The target was gp10, a tail component of bacteriophage HK97.

Target sequence: MTDCAKVFETALAAGNAALEAAKPTPMTVVGGGERYFVSEGACGFAWVAFKGNTKFGRWAKKVGVARAAYPTGMQYWVSQGGQSVDRKEAFARAFAAVLNSNGIEAYANYRMD

Starting nanobody, numbered sequentially along the chain: QVQLQESGGGSVQAGGSLRLSCVASGSLNDNYFIDWYRQAPGKQRELVAGINSNDIERYGDFVKGRFTISRDNAKNTVYLQMDSLKPEDTAVYYCAARVYSWTLPNKTYWGHGTQVTVSS

All structures and binding effects here were predicted and scored computationally, not measured.

The first variant changed W to L at position 102 in the binder's CDR3. The tryptophan had rested against target W47, W77 and R111, with a backbone hydrogen bond to Q75. The replacement was predicted to impair binding. No reliable pose emerged, so perhaps this sequence depended on the broad indole ring.

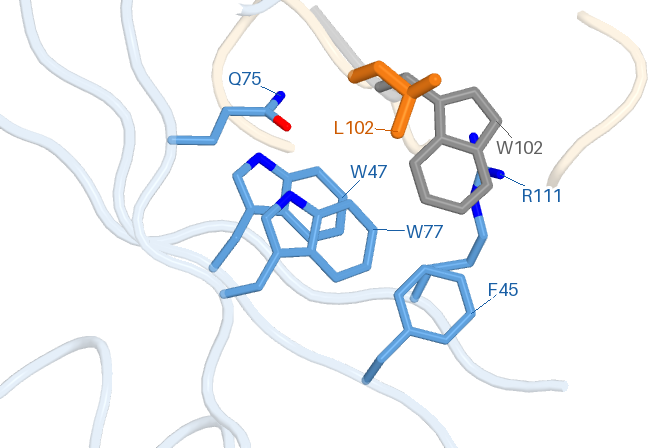
W to L at position 102 near target F45, W47, Q75, W77 and R111, with the old side chain gray, the new orange and the target blue. Here and below, any dashes link polar atoms that lie close in one sampled model; the text goes by what most predictions agree on, which may be fewer bonds.

Again from the starting sequence came D to R at position 55, R to H at 58, Y to G at 59 and Y to L at 100. In CDR2, D55 had grazed target V30, R58 had touched M27 and M112, and Y59 had paired backbones with T28 while covering V30. In CDR3, Y100 had lain against target Y110 and R111. This variant was inferior by the score. Its placement was uncertain, possibly because two aromatic contacts had been removed.

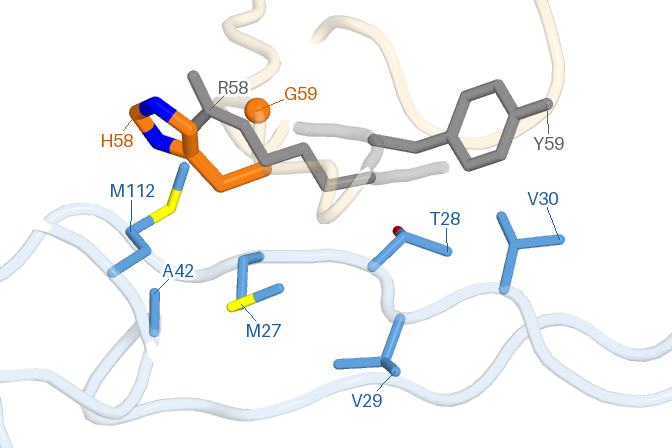
R to H at position 58 and Y to G at 59, near target M27, T28, V30 and M112.

Next was L to K at position 104, a CDR3 residue whose backbone had hydrogen-bonded to target N109. Predicted binding improved, and this became the parent sequence. The lysine's backbone bonded to both target Y107 and N109, suggesting a better-seated loop rather than a charge interaction.

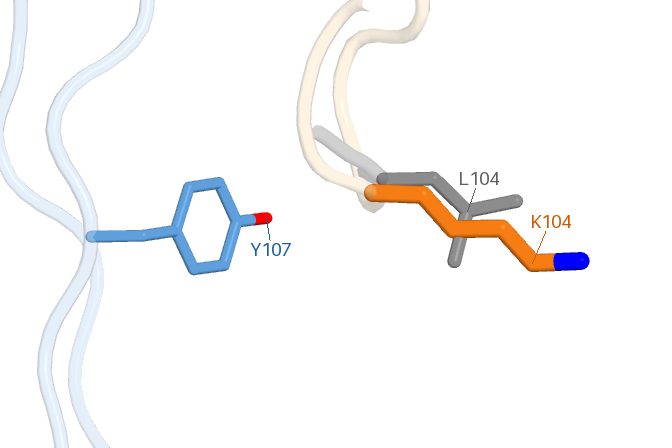
L to K at position 104, beside target Y107.

R to S at position 58 and R to T at 98, in CDR3, replaced two arginines that had touched target M112, with R58 also reaching M27. The pair was predicted to impair binding severely. No dependable pose remained, plausibly because the short side chains left M112 uncovered.

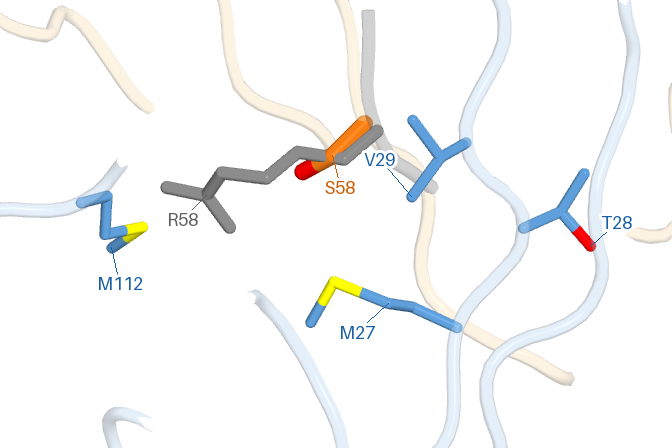
R to S at position 58, overlaid on the parent pose near target M27 and M112.

Another variant combined N to Q at position 52, D to V at 55, I to Y at 56 and N to E at 106. The three CDR2 residues had only brushed target D113 or V29 to G31, whereas N106 in CDR3 had hydrogen-bonded to target N109 and Y110. By the score it was far inferior. It could not be placed confidently, and glutamate's lack of a side-chain hydrogen bond donor may have contributed.

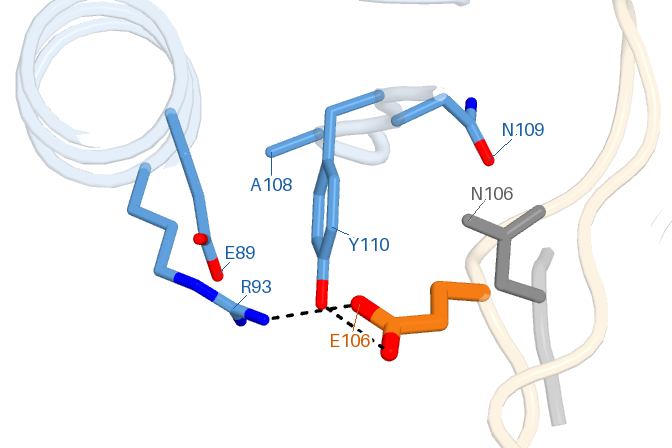
N to E at position 106, near target E89, R93, N109 and Y110.

R to T at position 58, Y to H at 59, R to K at 98 and P to H at 105 followed. The arginines had met target M112, the tyrosine T28 and V30, and the CDR3 proline Y107. Predicted binding was greatly impaired. The pose was unresolved, perhaps because packing had been disturbed in both loops.

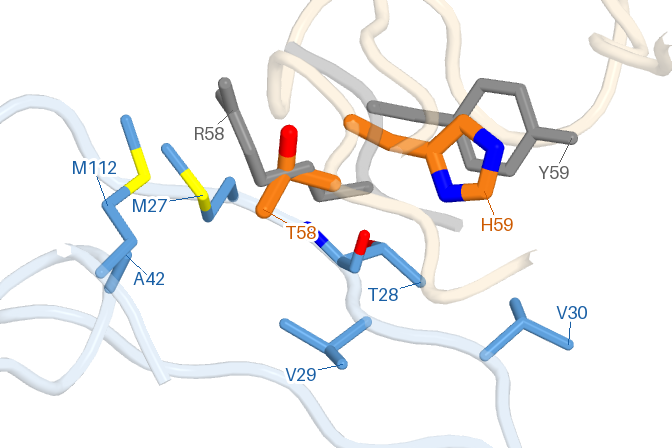
R to T at position 58 and Y to H at 59, overlaid on the parent pose near target M27, T28, V30 and M112.

Then came E to L at position 57, Y to V at 59, P to H at 105 and N to L at 106. The first two had paired backbones with target V30 and T28, and the others had engaged Y107, N109 and Y110. The result was much inferior by the score, with no trustworthy pose. Losing the asparagine's amide and the tyrosine's ring was one possible cause.

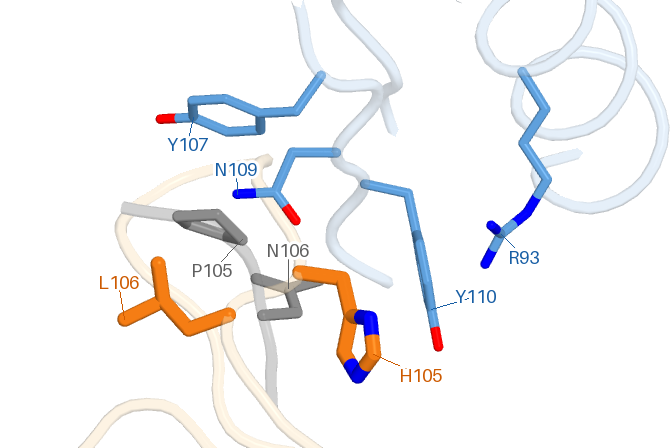
N to L at position 106 and P to H at 105, overlaid on the parent pose near target Y107, N109 and Y110.

N to S at position 52 and D to E at 55, both marginal contacts, accompanied Y to W at 59 and R to Y at 98, which had leaned on target V30 and M112, respectively. These replacements were predicted to impair binding sharply. The binder found no clear placement, and the bulkier rings may have fitted poorly.

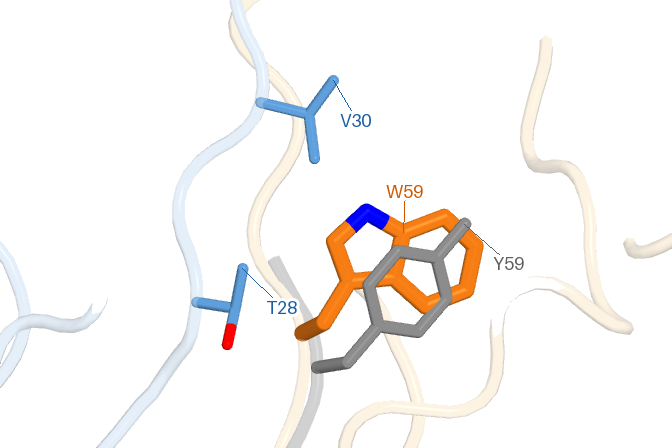
Y to W at position 59, beside target T28 and V30.

The next variant carried N to R at position 52, R to L at 98, Y to R at 100 and S to P at 101. Together, the old residues had lined target N109 to D113, with the serine's backbone bonded to N109. It proved far inferior by the score and gave no reliable pose. Proline, which lacks a backbone NH, may have distorted CDR3.

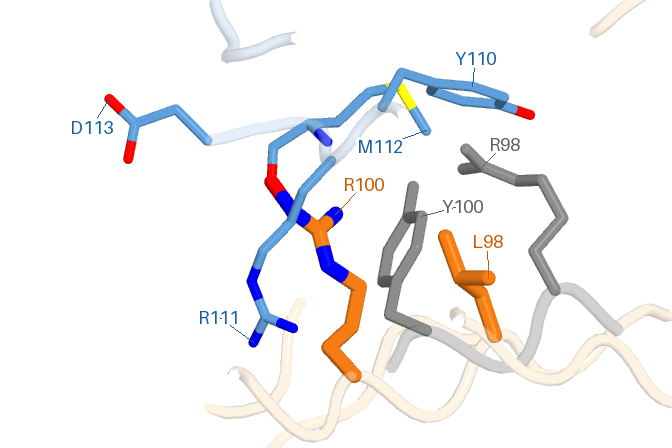
Y to R at position 100 and R to L at 98, near target Y110, R111, M112 and D113.

I to V at position 34 trimmed a CDR1 residue with no consistent target contact. Predicted binding was essentially unchanged, and the parent sequence stayed. Valine made no consistent contact either, although binder W102 lost its backbone bond to target Q75.

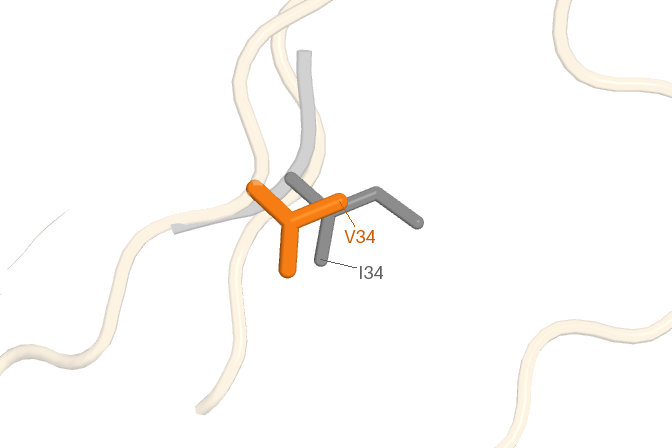
I to V at position 34, with no target residue close enough to draw.

N to S at position 52, Y to F at 59, R to H at 98 and K to I at 104 came together. In order, the old residues had met target D113 (faintly), T28 and V30, M112, and Y107 and N109. Binding was predicted to be heavily impaired. Without a credible pose, the cause could not be assigned.

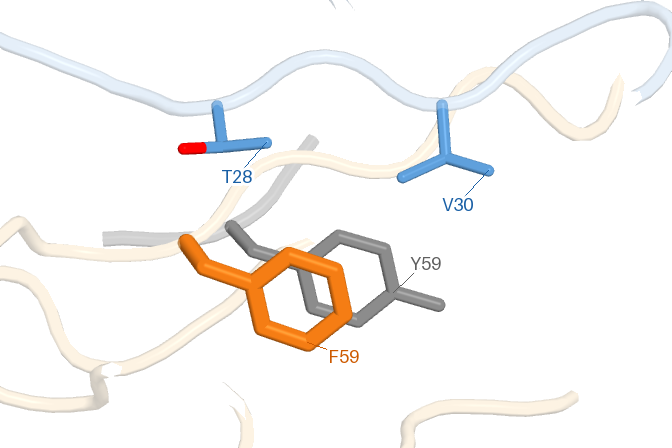
Y to F at position 59, beside target T28 and V30.

F to R at position 33 and D to G at 55 were then combined with R to S at 58 and R to T at 98. In the parent sequence, F33 of CDR1 had no stable contact, D55 skimmed target V30, and both arginines touched target M112. The variant was superior by the score and became the parent sequence.

Binder R33 now lay against target M112 and S58 against M27, while G55 and T98 grazed V30 and Y110, respectively. Framework D61 gained a backbone bond with target P26. Since the replacements at 58 and 98 had fared badly as a pair, R33 probably compensated by covering the methionine with its long aliphatic stem, though glycine may also have helped.

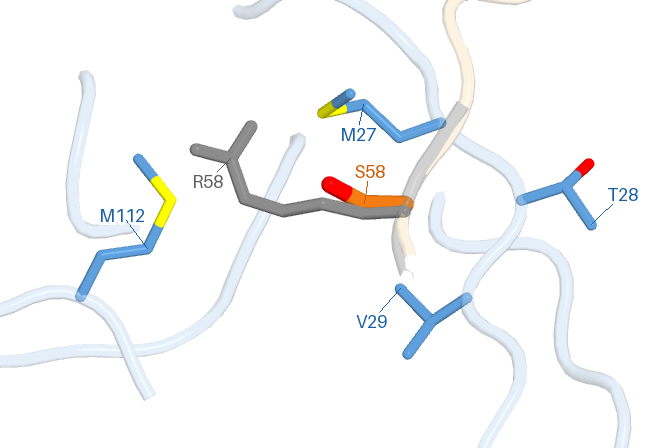
R to S at position 58, near target M27, T28, V29 and M112.

The following replacements were E to M at position 57, Y to S at 59, T to M at 103 and N to Q at 106, whose backbones had bonded to target V30, T28, Y107 and N109, respectively. They were predicted to impair binding greatly. No convincing pose formed, suggesting that side chains mattered even where the backbone supplied hydrogen bonds.

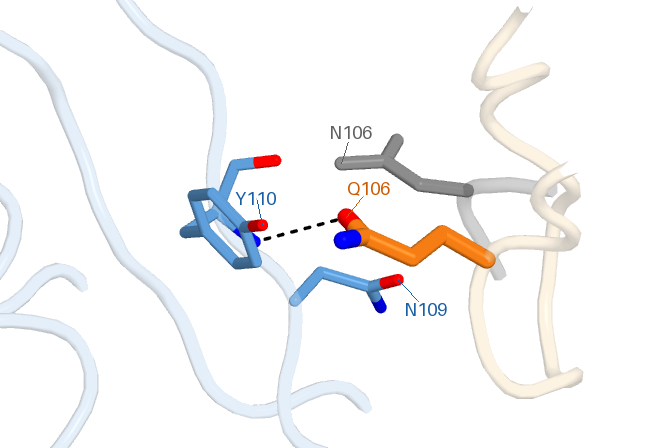
N to Q at position 106, beside target N109 and Y110.

S to R at position 58 and P to E at 105 altered residues that had rested on target M27 and Y107. The score rated this variant inferior. Both contacts persisted, R58 also reached target M112, and binder W102 gained a backbone bond to target W47. However, binder L47 lost its packing against target M27, and binder D61 and T103 lost their bonds to P26 and Y107. Those losses may have outweighed the gains.

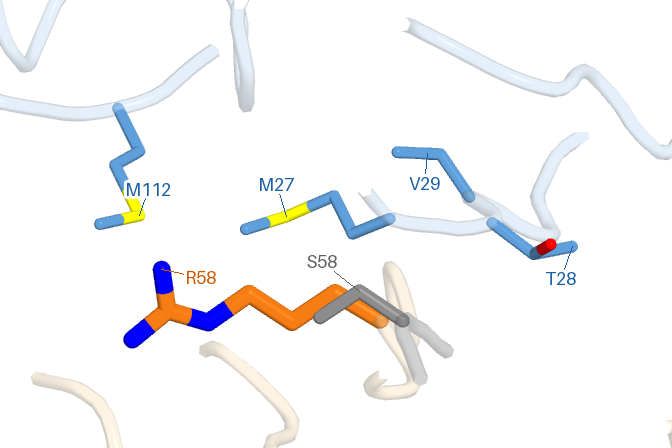
S to R at position 58, near target M27, T28, V29 and M112.

I to V at position 34 was next paired with W to L at 102. The isoleucine had no regular contact, while the tryptophan had touched target F45, W47, W77 and R111. The pair was predicted to improve binding and was carried forward.

Leucine kept contact with target W47 and W77 and formed a backbone bond to Q75, although binder D61 lost its bond to target P26. The smaller side chain may have let this loop settle better. Since the same replacement had scored worse in the starting sequence, any benefit apparently depended on V34 or the earlier changes.

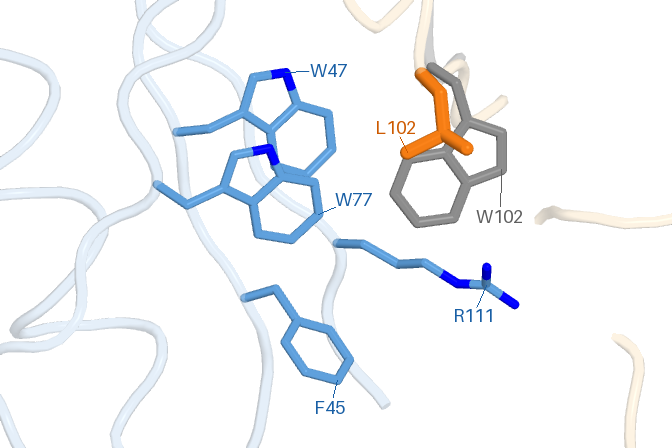
W to L at position 102, near target F45, W47, W77 and R111.

A further variant had R to Y at position 33, S to R at 58, Y to W at 100 and L to W at 102. In order, these had contacted target M112, M27 to V29 (lightly), Y110 and R111, and W47, Q75 and W77. It was inferior by the score. Binder Y33 touched target M112 and bonded to its backbone, and R58 reached both target methionines. Yet W100 lost target Y110 and W102 lost the Q75 bond, hinting that larger rings unseated CDR3.

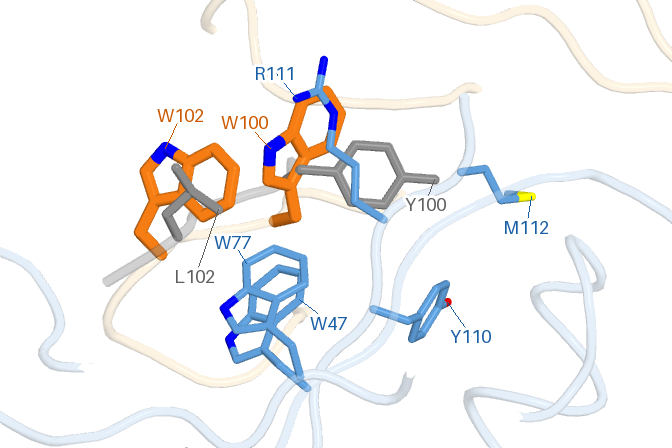
L to W at position 102 and Y to W at 100, near target W47, W77, Y110 and R111.

R to H at position 33, Y to F at 59, L to E at 102 and P to L at 105 changed residues lying against target M112, V30, the W47 and W77 pair, and Y107, respectively. Predicted binding was strongly impaired, and no pose was dependable. A carboxylate beside two tryptophans was one likely burden.

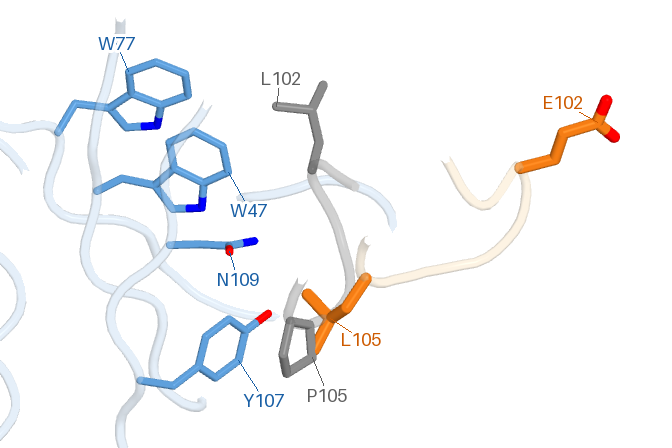
L to E at position 102 and P to L at 105, overlaid on the parent pose near target W47, W77, Y107 and N109.

The best design carried R33, V34, G55, S58, T98, L102 and K104. It was far superior to the start by the score, with a moderately confident predicted interface.

Final sequence: QVQLQESGGGSVQAGGSLRLSCVASGSLNDNYRVDWYRQAPGKQRELVAGINSNGIESYGDFVKGRFTISRDNAKNTVYLQMDSLKPEDTAVYYCAATVYSLTKPNKTYWGHGTQVTVSS

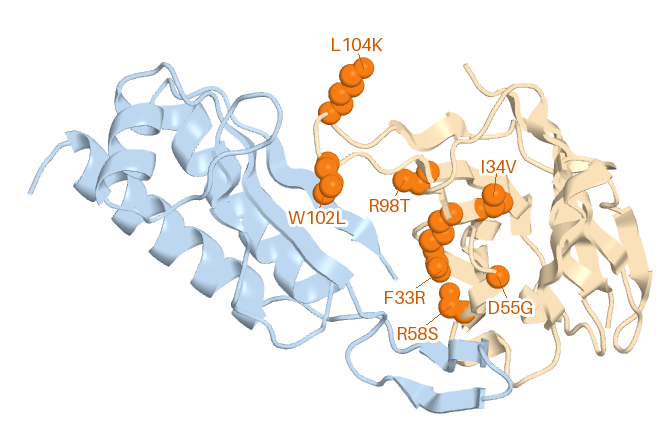
The final complex, with the target pale blue, the binder pale orange and side chains that differ from the start as orange spheres.

Overall, the predictions favored a binder that hydrogen-bonded along two target strands. Binder E57 and Y59 paired with target V30 and T28, while S101, K104 and N106 held target N109. Around them, the favored side chains were a tyrosine at 100 for target Y110 and R111, a hydrophobic residue at 102 for W47 and W77, proline at 105 for Y107, and asparagine at 106 for its compact amide. Target M112 appeared to need cover, which arginine at 33 supplied once 58 and 98 were short.

The predictions argued against leaving that methionine bare or putting charge at 102. Every variant that replaced binder Y59, Y100, P105 or N106 also scored worse, although these replacements, like the charge at 102, were never tested alone.